Side-chain replacements in a minibinder against a G-D-S-L family lipolytic protein

A tryptophan on a helix, flanked by a valine and an arginine, marked the site examined on the target, a G-D-S-L family lipolytic protein from Syntrophomonadaceae. The binder was a 63-residue minibinder. All structures were modelled, and every effect on binding was predicted from them rather than measured.

Target sequence: MKRIVCLGDSLTYGFPYGPRTSWTTYLAEITGYEVINEGINGNTTGDMLRRFERSVLAHRPTHVVIMGGTNDVVWRESHDRIVDNLKRMVELAEANGIKPVLGLPIPIDDEEMERRLVRLREWIKAHAQAKNLPIIDFYSAFIDGNGNVIDSYFLDGAHPSRQGYEAMGRAIDPRVFDQGV

Starting binder sequence: METPDPEEYDEFEARFRREHGGDPTAKELVEAFFIDQGLIDPDDDLSDHRQALNAFFQRLLSR

Here is the predicted structure of the unmutated complex.
């Protein structure tokens, strides 16, 4: 039986609605797996790393979905610090027999911050490819066929509407959790 | 509304770096400053203060 911890920030918590509206609840519904929402509003990747033991390891999950970096960008953290934190979380998961899955952060309505998130998404994709890790492309769920952000999927410039959280849930290919059946 | 003074933040940051070493993040510094100013209880859930912390950081950036 699979147990999935979803480690993240407000975008995992389901702000402003809460975990019942989050994509994590959709994942639990479509898979029947035990899904544990460990989203904390405002968390950076550093915050996520500091609580990794109590928030991830203590649950003894089979998988951890790691999605972070948006708040780091808001706080002007360097790219190198963000990626070092993500690497360390992946290493901690692997060292404890937990399969990491990396989520691509969603768009933000700020040109400078979005440029930094583009760089981060590219790094996440490259890192996942190099380590043969699965990705959940939450980002593309918010982009229409013309490459434009779908405004109705956002409540504000950074947080999804209810439709946005549903779109995040539908972006998950549940086969990312089938590794090593 | 009691908003903290950016000049007091600068003095706090210099003191904090001397006393604690390391390479604190901007978020860590602003959180510690708010605690030092009595604006946040160290036992609080910091997510309840997210808006105030972010707003203050934006004031620092706009100087």
């Amino acid at each position: 039986m699979k147990r999935i911890v979803c480690l993240g920030d407000s975008l995992t918590y389901g702000f402003p609605y809460g975990p019942r509206t989050s994509w994590t609840t959709y994942l639990a519904e479509i898979t029947g797996y035990e899904v544990i929402n460990e989203g904390i509003n405002g968390n950076t990747t550093g915050d996520m790393l500091r609580r990794f033991e109590r928030s991830v390891l203590a649950h003894r999950p089979t998988h951890v979905v790691i999605m972070g970096g948006t708040n780091d960008v808001v706080w002007r953290e360097s790219h190198d610090r963000i990626v070092d934190n993500l690497k360390r979380m992946v290493e901690l998961a692997e060292a404890n027999g937990i399969k990491p899955v990396l989520g691509l952060p969603i768009p933000i309505d700020d040109e400078e911050m979005e440029r930094r998130l583009v760089r981060l998404r590219e790094w996440i994709k490259a890192h996942a490819q190099a380590k043969n890790l699965p990705i959940i492309d939450f980002y593309s769920a918010f982009i229409d066929g013309n490459g434009n952000v779908i405004d109705s999927y956002f409540l504000d410039g950074a947080h999804p509407s209810r439709q946005g959280y549903e779109a995040m849930g539908r972006a998950i290919d549940p086969r990312v959790f089938d590794q090593g059946v | 509304m009691e908003t903290p003074d950016p000049e007091e933040y600068d003095e706090f940051e210099a003191r904090f770096r001397r006393e604690h070493g390391g390479d604190p993040t901007a978020k860590e510094l602003v959180e510690a400053f708010f605690i030092d100013q009595g604006l946040i209880d160290p036992d609080d859930d910091l997510s309840d203060h997210r808006q105030a912390l972010n707003a203050f950081f934006q004031r620092l950036l706009s100087r």

In the starting design, the initial lead, target Trp75 lay against Lys27 and Val30 of binder helix 2 and Leu53 and Phe57 of helix 3. Binder Asp23, Lys27 and Glu28 formed salt bridges with target Arg81, Asp47 and Arg50, respectively.

Relative to the current lead, a design combining Lys27Gln and Phe57Leu was predicted to bind far worse. Besides contacting target Asp47 and Trp75, Lys27 had hydrogen-bonded to the Gly42 backbone, while Phe57 had rested on target Trp75 and Arg76. The variant could not be placed reliably, and either the lost charge or the lost ring may have been responsible.

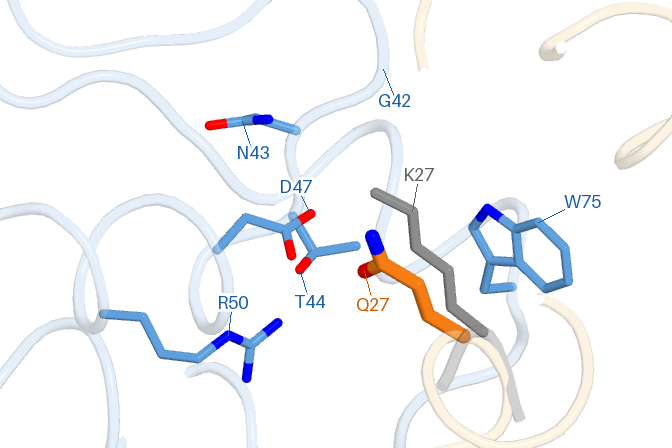
Lys27Gln laid onto the earlier pose, with the old side chain gray, the new one orange and target residues, including Gly42, Asp47 and Trp75, blue. Throughout, dashed lines are the polar contacts of just the one model drawn; the text goes by what most predictions agree on, which may be fewer bonds.

For Lys27Met with Arg50Gln, the prediction was that binding went sharply down. Binder Arg50, in helix 3, had lain against target loop residues Asn41 and Gly42. Methionine kept a long chain at position 27 but could not form the salt bridge. No dependable pose emerged, and the two effects could not be separated.

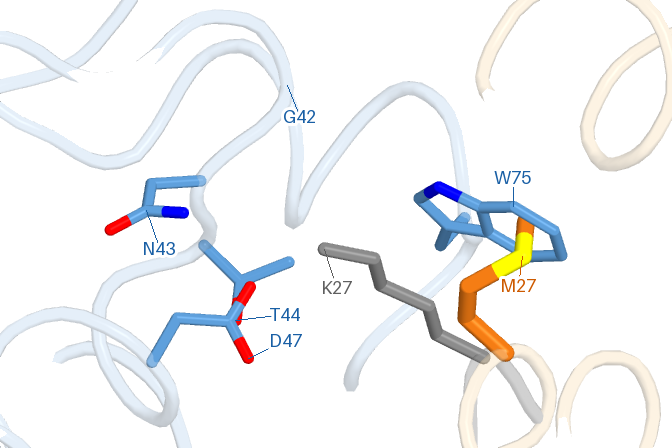
Lys27Met laid onto the earlier pose, near target Gly42, Asp47 and Trp75.

For the Leu61Arg design, computed affinity declined. Leu61, in helix 3, had leaned on target Arg76. The replacement may have brought two positive charges together, but the modelled arrangement was too uncertain to establish a cause.

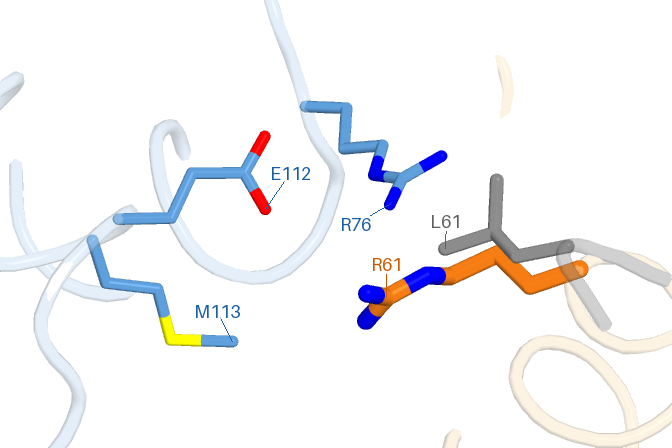
Leu61Arg with target Arg76, Glu112 and Met113.

With Lys27Ile present, the binder's hold was expected to loosen greatly. The model found no trustworthy placement for this single replacement. Branched, uncharged isoleucine could offer neither the salt bridge to target Asp47 nor the hydrogen bond to Gly42, suggesting that lysine contributed more than its carbon chain.

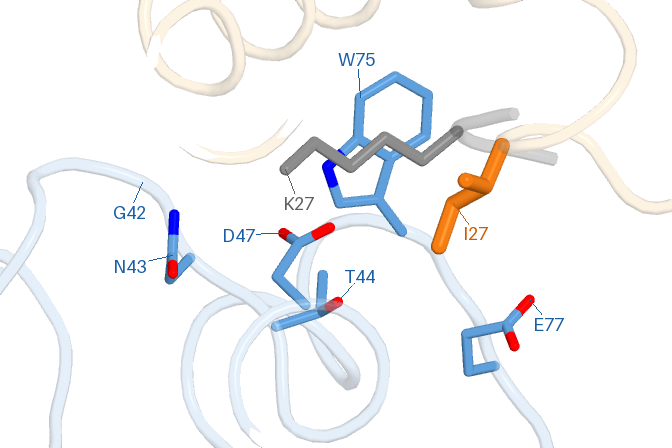
Lys27Ile with target Gly42, Thr44, Asp47 and Trp75.

The Asn54Glu replacement enhanced predicted affinity, and this design became the current lead. Asn54, in helix 3, had only grazed target Trp75, whereas glutamate settled against both Val74 and Trp75. It formed no salt bridge, so the benefit probably came from packing rather than charge.

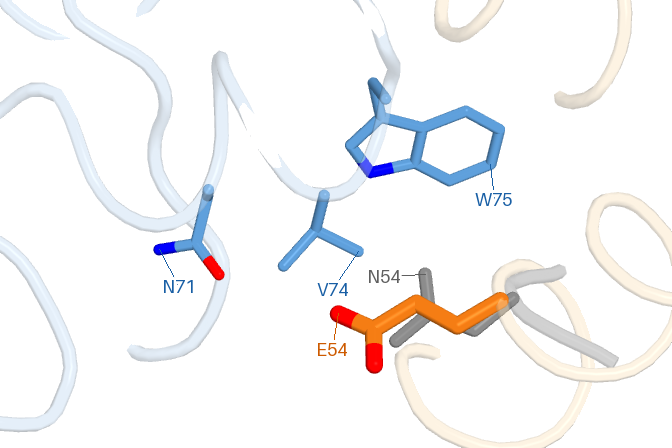
Asn54Glu with target Asn71, Val74 and Trp75.

Relative to the current lead, Phe57Tyr with Leu61Arg was predicted to bind far worse. Both original side chains had touched target Arg76, and Phe57 had also met Trp75. The pair added a hydroxyl and a positive charge to one face of helix 3, but without a reliable pose their roles remained unclear.

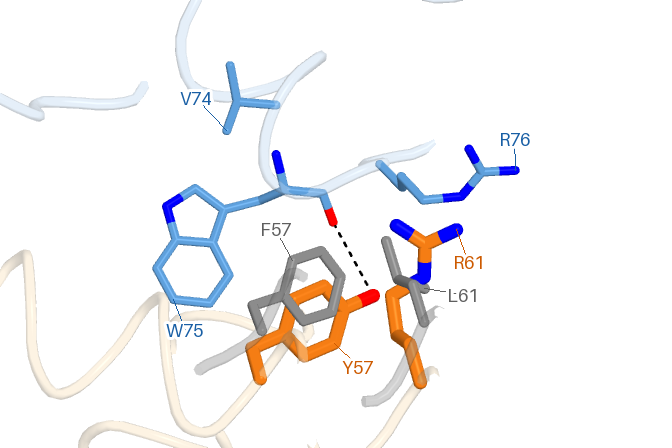
Phe57Tyr and Leu61Arg with target Val74, Trp75 and Arg76.

The computed call for Lys27Arg with Phe57Tyr was that binding fell steeply. Charge and aromatic character were preserved, yet no credible complex was obtained. Both positions bordered target Trp75, where larger polar ends may have been hard to accommodate.

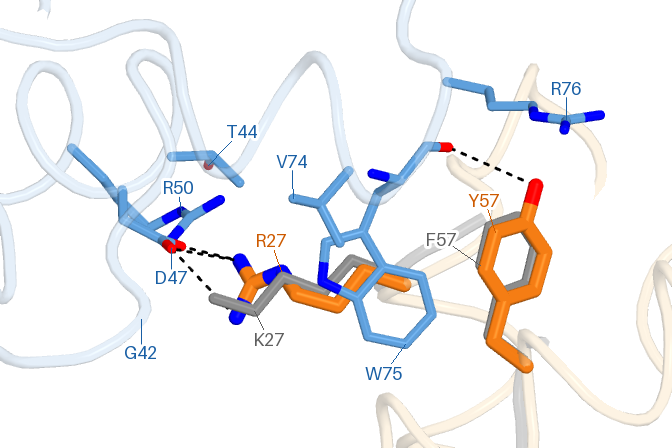
Lys27Arg and Phe57Tyr with target Asp47, Trp75 and Arg76.

For the design carrying Arg50Ser and Glu54Val, predicted affinity improved, and both replacements entered the current lead. Binder Arg50 had pressed on target Gly42, while serine only brushed Asn41 and Gly42. Valine retained glutamate's contacts with target Val74 and Trp75. A nonpolar side chain plausibly suited that patch, and a small one may have eased the approach to the loop, but neither was tested alone.

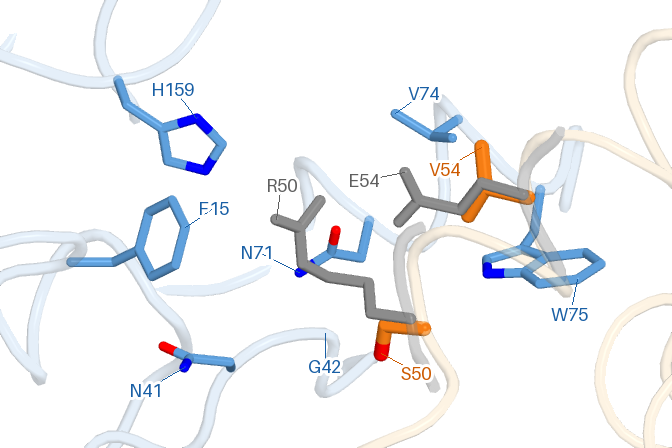
Arg50Ser and Glu54Val with target Asn41, Gly42, Val74 and Trp75.

Once Val54Arg was present, the modelled hold on the target loosened. Valine had touched both target Val74 and Trp75, but arginine kept only Val74. Losing the contact with the tryptophan probably explained the decline, and valine was retained.

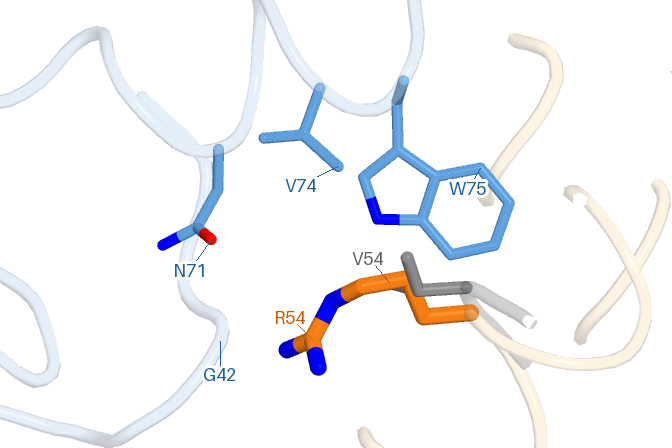
Val54Arg with target Gly42, Asn71, Val74 and Trp75.

The Leu61Arg replacement, now made alongside Ser50 and Val54, enhanced predicted affinity and was carried forward. Leucine's packing on target Arg76 gave way to a close approach of like charges, which did not explain the gain. However, the binder also shifted. Its Asp45 gained a salt bridge with target Arg54, and its Lys27 met target Thr44 while nearing the positive Arg50. Binder Asp23 and Thr25 lost their contacts with target Arg81. The contrast with the earlier Leu61Arg design suggested that the benefit depended on binder positions 50 and 54.

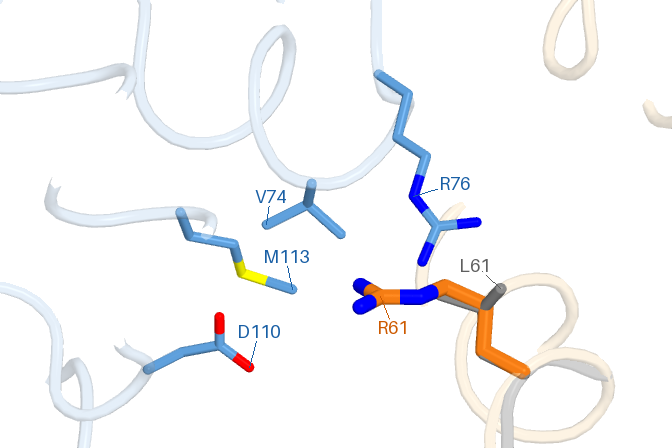
Leu61Arg with the old binder laid onto the new pose, near target Val74, Arg76, Asp110 and Met113.

Relative to the current lead, Ser47Leu was expected to bind far worse. By this stage Ser47, early in helix 3, made hydrogen bonds with target Asn43, Arg50 and the Asp47 backbone, and nestled against Asp47 and Arg51. The variant had no well-defined pose. Leucine lacked the hydroxyl and was probably too bulky for this polar niche.

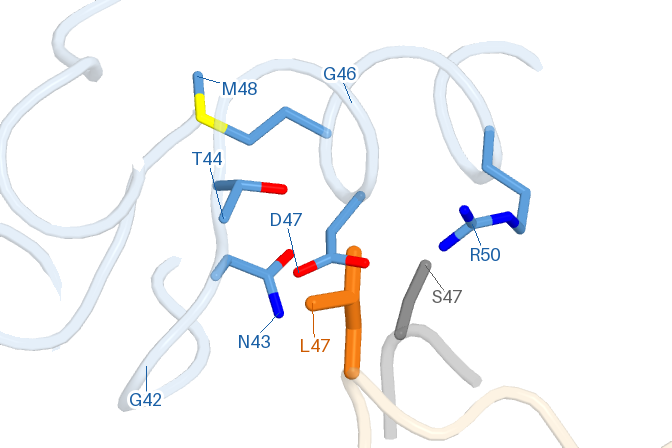
Ser47Leu laid onto the earlier pose, near target Asn43, Asp47 and Arg50.

For Phe57Tyr alone, the prediction put binding sharply down. Tyrosine stayed against target Trp75 and added a hydrogen bond to its backbone, but the binder moved. The contacts with target Arg81 returned, while the bridge from binder Asp45 to target Arg54 and the contact of Lys27 with target Thr44 disappeared. The extra hydrogen bond apparently did not make up for the rearrangement.

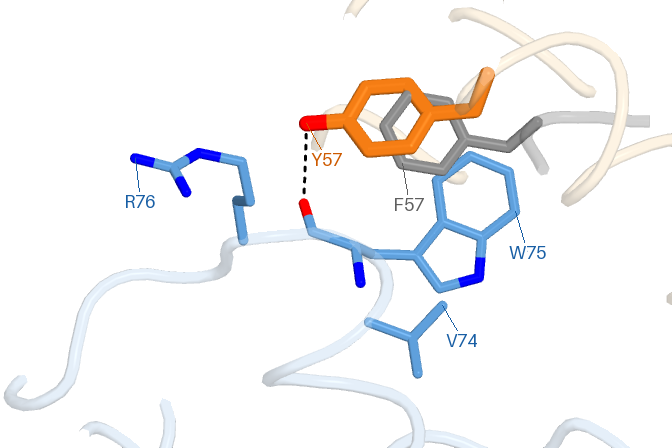
Phe57Tyr with target Val74, Trp75 and Arg76.

For the design pairing Lys27Arg with Arg59Glu, computed affinity declined greatly. Arg27 kept the contacts with target Asp47 and Trp75 but lost Thr44, and binder Ser47 lost its hydrogen bond to target Arg50. Position 59, in helix 3, made no lasting target contact in either form. Position 27 was therefore the likelier cause, although it was not isolated.

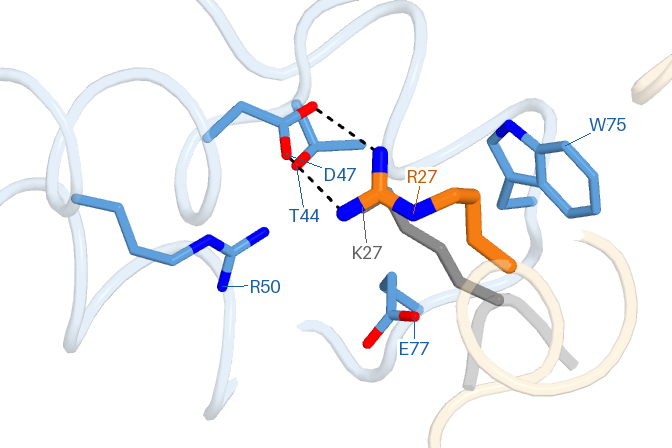
Lys27Arg with target Thr44, Asp47, Arg50 and Trp75.

With Leu53Ala in place, the binder's hold was predicted to loosen markedly. This helix 3 position still touched target Trp75, but the pose shifted, restoring the target Arg81 contacts and separating binder Lys27 from target Thr44. A lone methyl group probably supported the tryptophan less well than leucine had.

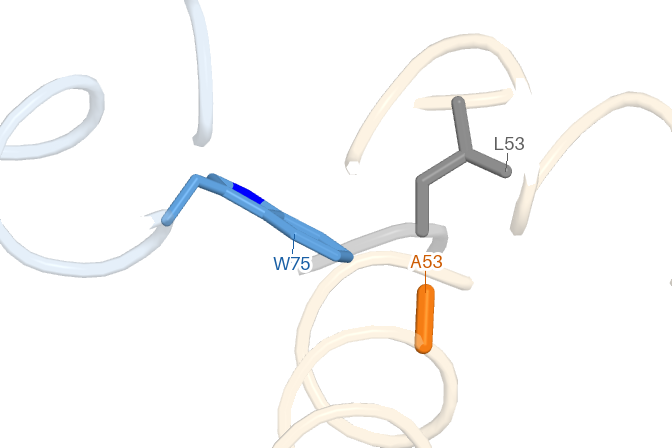
Leu53Ala with target Trp75.

The Leu46Pro replacement reduced predicted affinity. Leu46, at the start of helix 3, had only skimmed target Asp47 and Arg50, and proline made no persistent contact. Those light contacts may have mattered, or proline may have constrained the backbone between binder Asp45 and Ser47.

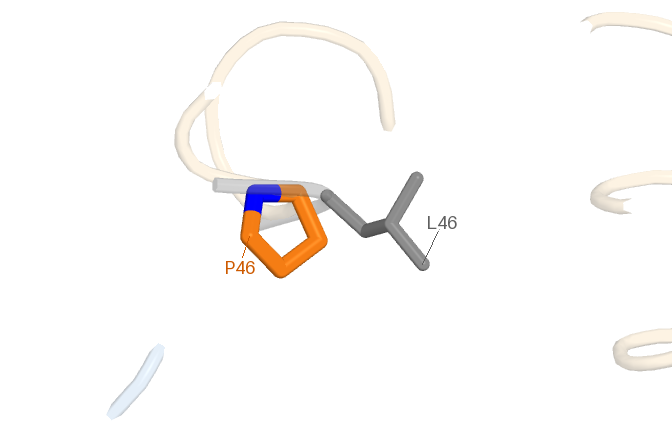
Leu46Pro with the old binder laid onto the new pose and no target residue close enough to be drawn.

The best design overall carried Arg50Ser, Asn54Val and Leu61Arg. It was predicted to bind far better than the starting design, and its interface was modelled with confidence.

Final binder sequence: METPDPEEYDEFEARFRREHGGDPTAKELVEAFFIDQGLIDPDDDLSDHSQALVAFFQRLRSR

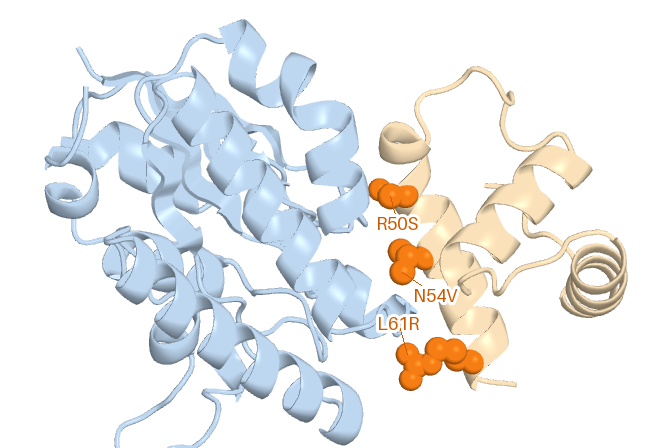
The final complex, with the target pale blue, the binder pale orange and the side chains from Arg50Ser, Asn54Val and Leu61Arg as orange spheres.

The predictions favored a binder that surrounded target Trp75 with Lys27, Val30, Leu53, Val54 and Phe57. Position 27 did best as lysine, which combined packing with a salt bridge to target Asp47, and every design that replaced it fared far worse. Leucine was preferred to alanine at 53, and phenylalanine to tyrosine at 57. Position 54 favored a side chain touching both target Val74 and Trp75, as valine and glutamate did and arginine did not.

Beside this cluster, the favored interface was polar. Small serines at binder positions 47 and 50, together with Gln51, hydrogen-bonded to the target loop from Asn41 to Asn43, while binder Asp45 and Asp48 paired with target Arg54. The models argued against leucine's bulk at 47 and proline at 46, and they favored arginine at 61 only once Ser50 and Val54 were in place.